Designing a minibinder against a DUF2949 domain-containing protein from Cyanobacteriota

Target sequence: MEFNSISTEFSQFLQQEIALSRDDLAVALNNRQSPGDPIPMLLWQYGLISRSQLQRIWDWLDAQIQFQFP

Starting binder sequence: SDEEKALLGGSSLPLRLMVLFWRLAQKAKDPEMVMALSRVAAENLSKSNEELIEAILEAAREYVTDPEDFEEFRRGLEYIVNN

All structures and binding outcomes here are computational predictions, and none has been measured.

1. W22S/E32T/S38L is predicted to weaken binding greatly, leaving no reliable pose. In the starting design, binder W22 lies against target M41, R51, L54, Q55 and W58, a broad patch that serine could hardly cover. That is the likeliest cost, although binder E32 also hydrogen-bonds to target Q45 and binder S38 touches target P38. The start remains the working design.

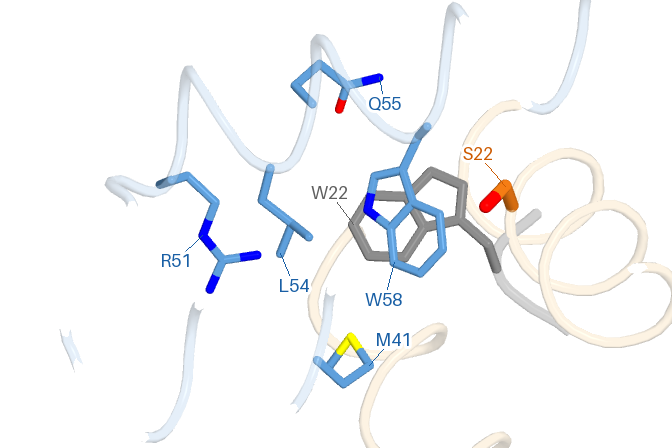
W22S beside target M41, R51, L54, Q55 and W58, with the old side chain gray, the new one orange and target residues blue. Throughout, dashed lines are the polar contacts of just the one model drawn; only those that persist from model to model count as bonds in the text.

2. P14F/M18H/A42E is predicted to strengthen binding and becomes the working design. All three original residues touch target F3, and all leave it as the binder shifts. F14 now meets target P35, E42 meets target S34, and H18 keeps methionine's contacts with target P38 and W58. Engaging this target loop may be the benefit, but no single change can be credited.

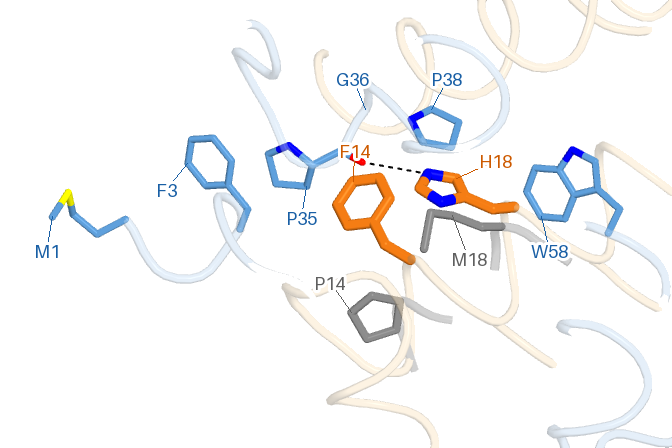
M18H and P14F with target F3, P35, G36, P38 and W58.

3. L7A/V34L/M35Y is much less likely to bind, by the model, which cannot place it with confidence. In the working design, binder L7 packs against target L61 and Q64, V34 against target M41, and M35 against target D37, P38, M41 and L42. Alanine gives up nonpolar surface, while the two larger residues may crowd a close fit.

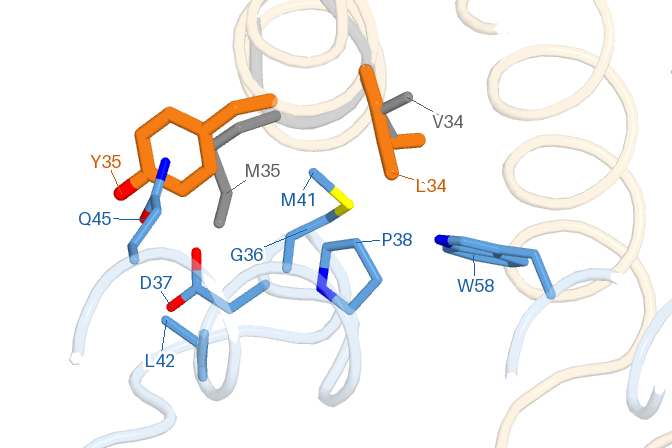
M35Y and V34L, laid onto the earlier pose, near target P38, M41 and L42.

4. The predicted effect of R23L/P31Y/M35S is strongly negative, with no dependable pose. Leucine cannot keep binder R23's salt bridge to target D62, and serine is too short to replace M35's packing. Tyrosine also puts a bulky ring where binder P31 rests on target W44. Any of these could contribute.

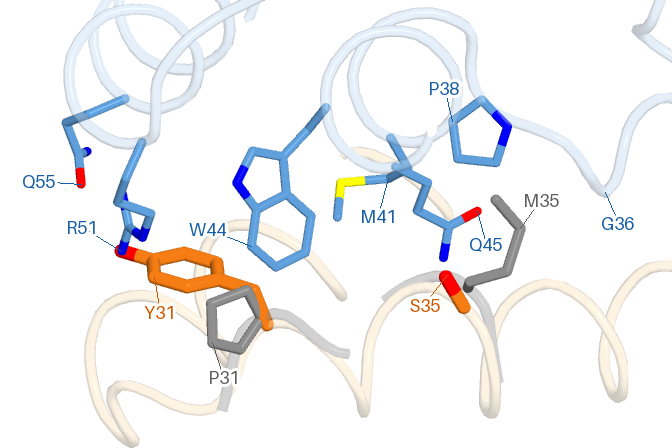
M35S and P31Y, laid onto the earlier pose, near target P38, M41 and W44.

5. L8W/R23E/E42K is predicted to be very damaging. The binder shifts, and W8 trades leucine's contacts with target F10 and L61 for target G36, P38, I39, P40 and W58. K42 only grazes the target loop, and both salt bridges go: binder 23 to target D62 and binder R39 to target D37. The tryptophan's new packing apparently cannot make up for that.

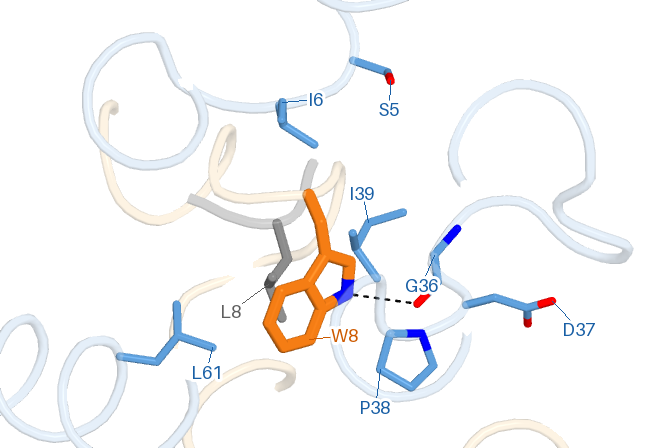
L8W with target G36, P38, I39 and L61.

6. E4L/H18Q/Y79L is predicted to be tolerated, without gain, so the working design stays. Q18 touches target P38 and W58 as histidine does, suggesting that a ring is not essential there. In a shifted pose, L4 picks up target I39, while L79 loses tyrosine's contacts with target F67 and P70. These may offset each other.

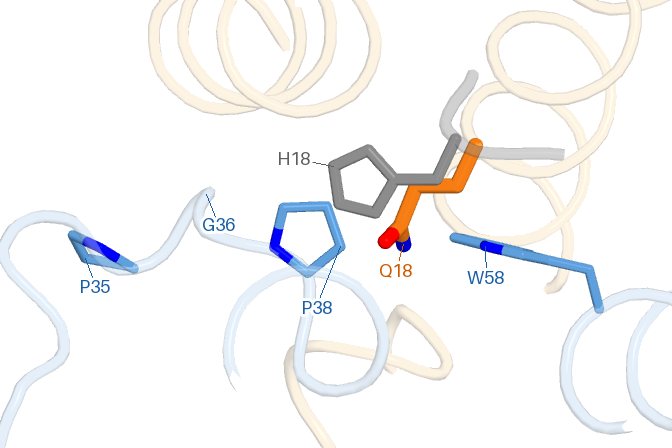
H18Q with target P35, G36, P38 and W58.

7. R23T/Q26N/R39E is expected to hurt badly, and the model finds no convincing arrangement. Binder R23 and R39 normally pair with target D62 and D37. Threonine removes one positive charge and glutamate reverses the other, a poor match for two acidic partners. Asparagine may also be too short for binder Q26's hydrogen bond to target Q55.

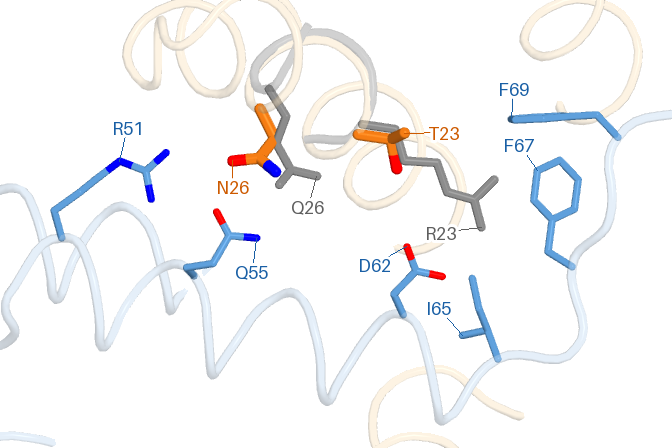
Q26N and R23T, laid onto the earlier pose, near target Q55, D62 and F69.

8. V19L/R39K leaves predicted binding about the same and is not kept. L19 retains valine's contacts with target W58, D62 and I65 and adds L61, while K39 preserves the salt bridge to target D37. Each substitution keeps the chemistry of its site, which probably explains the tolerance.

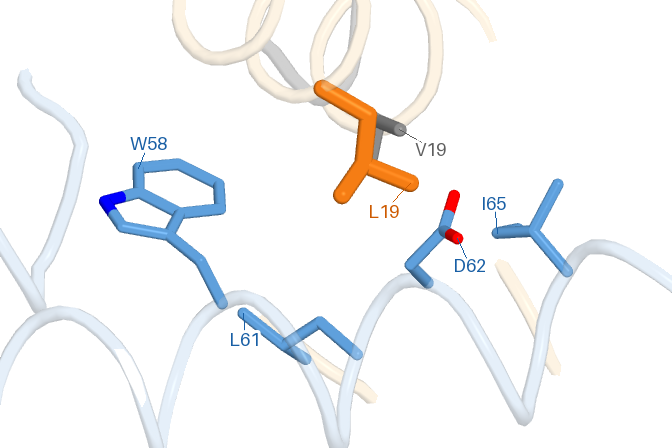
V19L with target W58, L61, D62 and I65.

9. The predicted effect of A6R/R16F/G76V is neutral, and the working design stands. F16 gains packing on target I65 and V76 on target F69, where their predecessors scarcely reach the target. R6 finds no lasting partner, and binder I80 loses target F67. Added nonpolar contact at this edge brings no net benefit here.

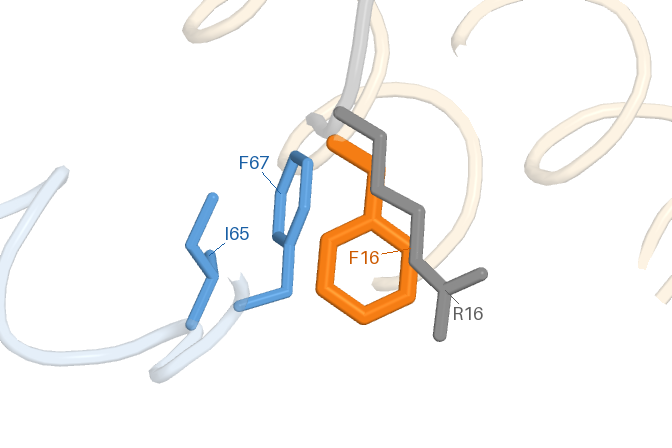
R16F with target I65 and F67.

10. L7K/R23V/G76A is predicted to weaken binding sharply. The pose moves, and none of the new residues holds a stable contact. Lost are binder L7's packing on target L61 and Q64, its backbone hydrogen bond to target S7, and binder R23's salt bridge to target D62. Since position 76 accepts the larger valine in design 9, the other two changes are the stronger suspects.

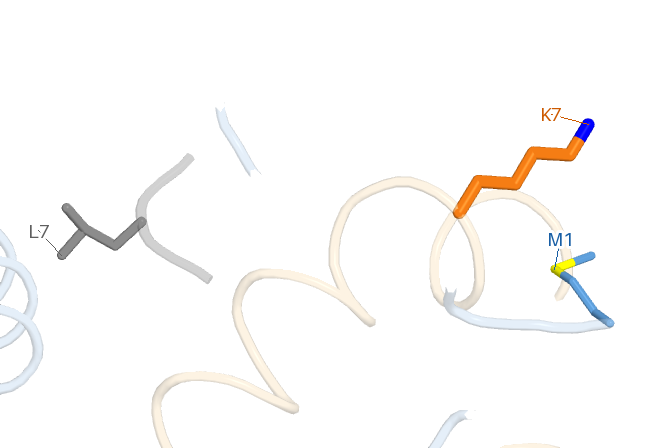
L7K, with the old binder laid onto the new pose, near target M1.

11. L7F/E42H/I80N is less likely to bind, by the model. F7 touches target S7 but loses leucine's backbone hydrogen bond and its packing on target L61 and Q64. H42 moves from target S34 to P35 and G36. Polar N80 lets go of target F67, and neighbouring binder Y79 loses target P70, so looser packing at both ends of the binder may be responsible.

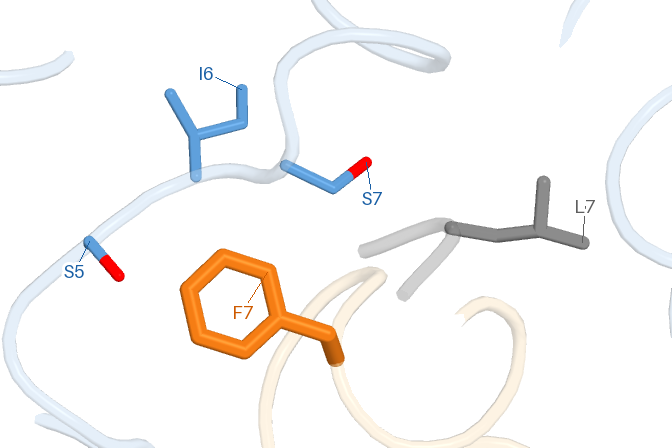
L7F, with the old binder laid onto the new pose, near target S5, I6 and S7.

12. F14L/L15V/H18Y is expected to hurt. L14 contacts target F3 instead of P35, and the shorter V15 only brushes target I65. Y18 keeps target P38 and W58, but binder M35 loses its contact with that proline. The larger ring may be crowding this spot, or the cost may lie in thinner packing at position 15.

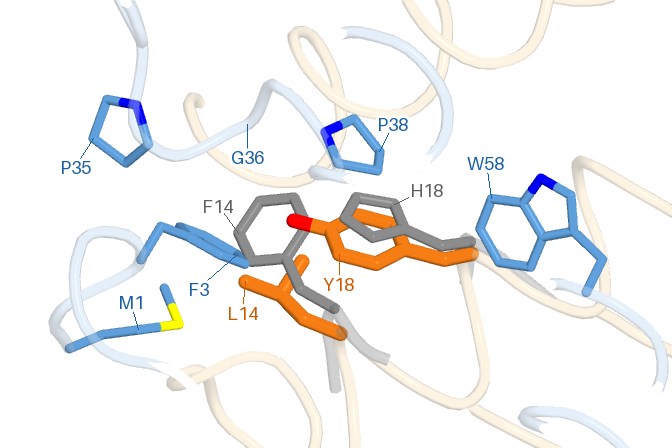
H18Y and F14L with target F3, P35, P38 and W58.

13. The predicted effect of L7F/L15I is strongly negative. As the binder shifts, F7 lands on target F10 and again lacks leucine's contacts, while I15 still packs on target I65. Leucine's particular shape may matter at either position, though the contacts do not explain the size of the drop.

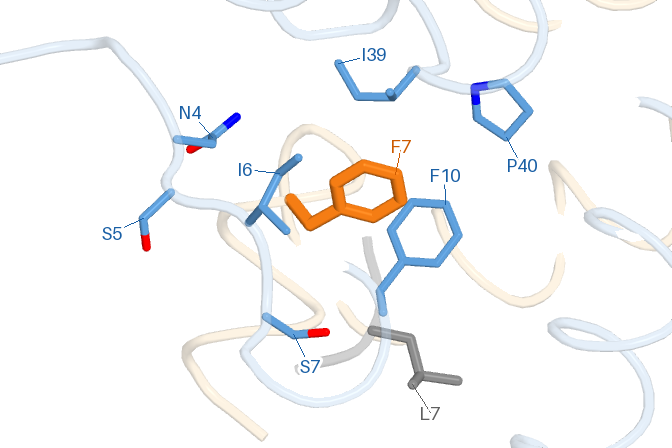
L7F, with the old binder laid onto the new pose, near target I6, S7 and F10.

14. M35H/R39V/I80M is predicted to be highly damaging. H35 barely reaches target D37 and abandons methionine's packing on target P38, M41 and L42, while V39 cannot form the salt bridge to target D37. M80 keeps target F67 and adds F69, so the trouble probably lies in the first two changes, which release the same stretch of target.

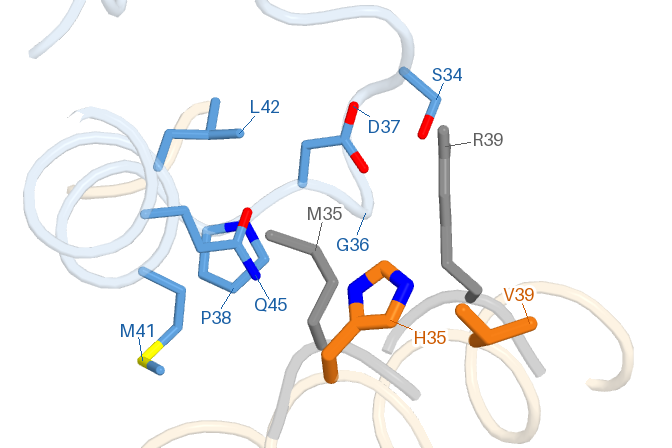
M35H and R39V with target D37, P38, M41 and L42.

15. L15G/Y79L is predicted to weaken binding. G15 hardly contacts target I65, and binder V19 loses target W58. L79 keeps target F67 but not P70. Because Y79L is tolerated in design 6, glycine is the likelier cause: it removes a nonpolar side chain and tends to destabilize a helix.

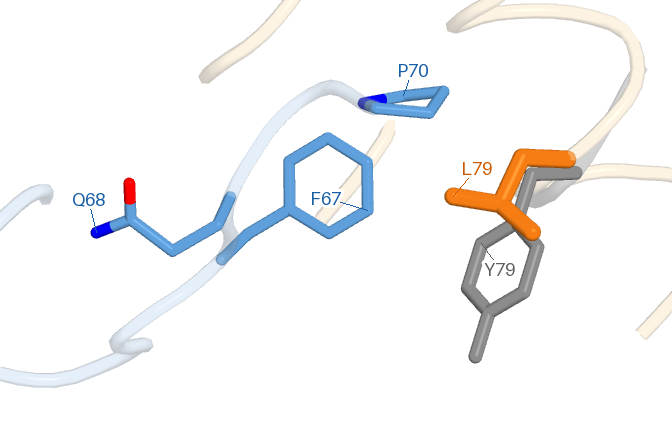
Y79L with target F67, Q68 and P70.

16. E4A/W22F/Y79L is far less likely to bind, by the model. F22 still meets target Q55 and W58 but no longer reaches R51 and L54, and A4 and L79 make only glancing contacts. Design 6 tolerates changes at both 4 and 79, which points toward position 22 needing tryptophan's larger ring system.

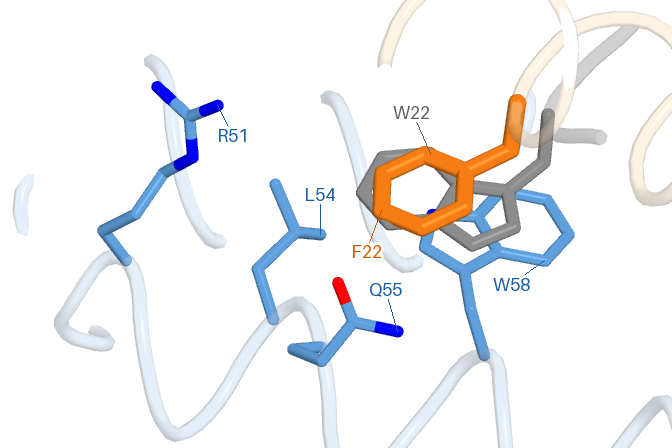
W22F with target R51, L54, Q55 and W58.

17. A6E/L8S is predicted to be advantageous and becomes the working design. E6 packs on target S7 and forms a backbone hydrogen bond with it, where alanine scarcely touches. Binder Q26 gains a hydrogen bond to target R51, and binder F14 reaches target G36. Yet S8 gives up leucine's packing on target F10 and L61 and its backbone bond to target R32, so the contacts explain the gain only partly.

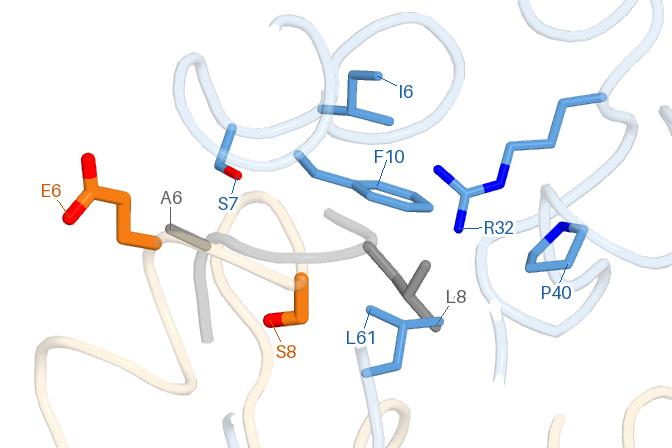
L8S and A6E with target S7, F10, R32 and L61.

18. L20E/E42D makes little predicted difference and is not carried forward. E20 loses leucine's contact with target F69. D42 hydrogen-bonds to target S34, which glutamate only packs against, and touches target G36. Either acid seems to suit this loop, and the new bond may balance the lost packing.

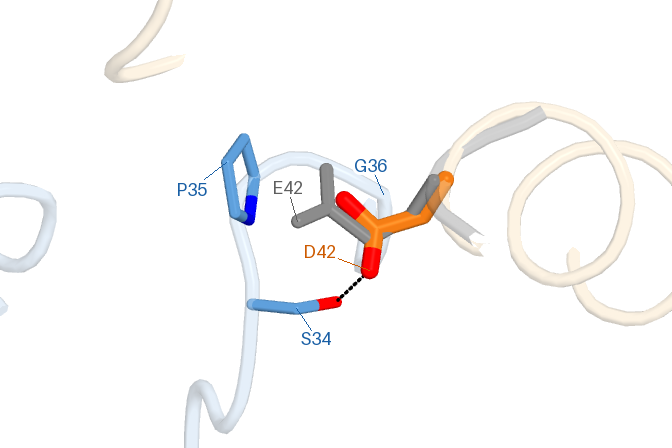
E42D with target S34, P35 and G36.

19. S8L/S12P/G76V is predicted to strengthen binding greatly and is kept. Neither serine has a steady partner, but in a shifted pose L8 packs on target F3, I6, S7 and F10, and P12 on target F3. V76 covers target F69 and P70, binder E3 reaches target L29, and binder E4 hydrogen-bonds to target T8. G76V brings no gain in design 9, and leucine at 8 is a reversion, so the benefit may depend on the combination, perhaps with proline repositioning the binder's first helix against the target's nonpolar N-terminal residues.

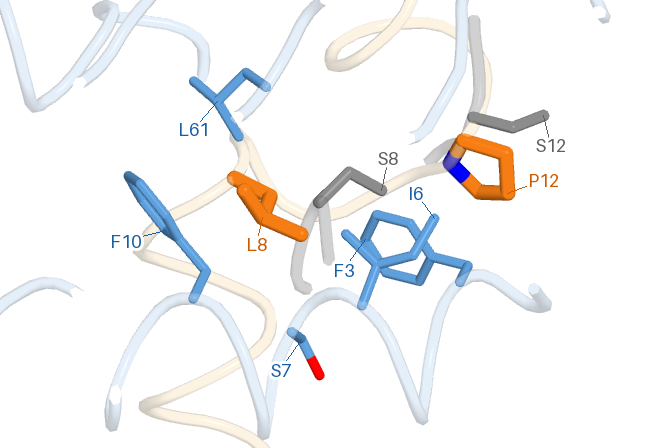
S8L and S12P with target F3, I6, S7 and F10.

Design 19 is the best overall, with a confidently modelled interface and much stronger predicted binding than the start. Its net changes are A6E/S12P/P14F/M18H/A42E/G76V.

Final binder sequence: SDEEKELLGGSPLFLRLHVLFWRLAQKAKDPEMVMALSRVAEENLSKSNEELIEAILEAAREYVTDPEDFEEFRRVLEYIVNN

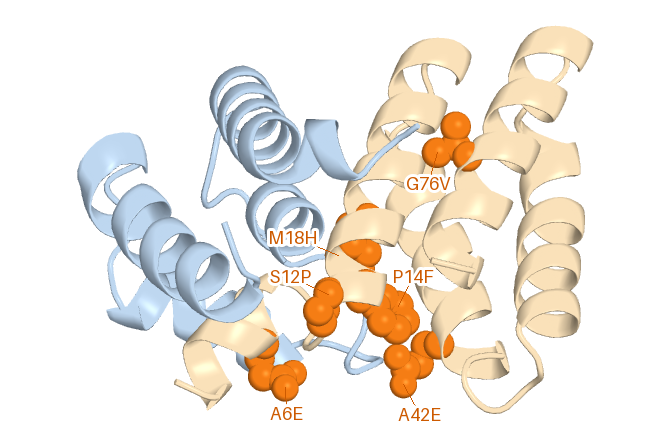
The final complex, with the target pale blue, the binder pale orange and side chains that differ from the start as orange spheres.

The predictions favor a nonpolar core flanked by salt bridges, though most positions are tested only in combination. The core wants tryptophan at binder 22 against target M41, R51, L54 and W58, methionine at 35 against target P38 and L42, and leucine at 15 against target I65. Valine or leucine serves at 19, over target W58, and histidine or glutamine at 18, beside target P38. Arginine at 23 pairs with target D62, and arginine or lysine at 39 with target D37.

At the margins, the model favors an acid at binder 42 and phenylalanine at 14 along the target's S34 to G36 loop. Leucines at 7 and 8, with proline at 12, cover the patch around target F3 and F10, and glutamate at 6 pairs with target R32 in the final pose. Binder V76, Y79 and I80 cover target F69 and P70, an edge that appears more forgiving.

The changes to avoid, by these predictions, are shrinking binder W22, removing or reversing the positive charge at 23 or 39, and replacing L7, L15 or M35, even with another nonpolar residue.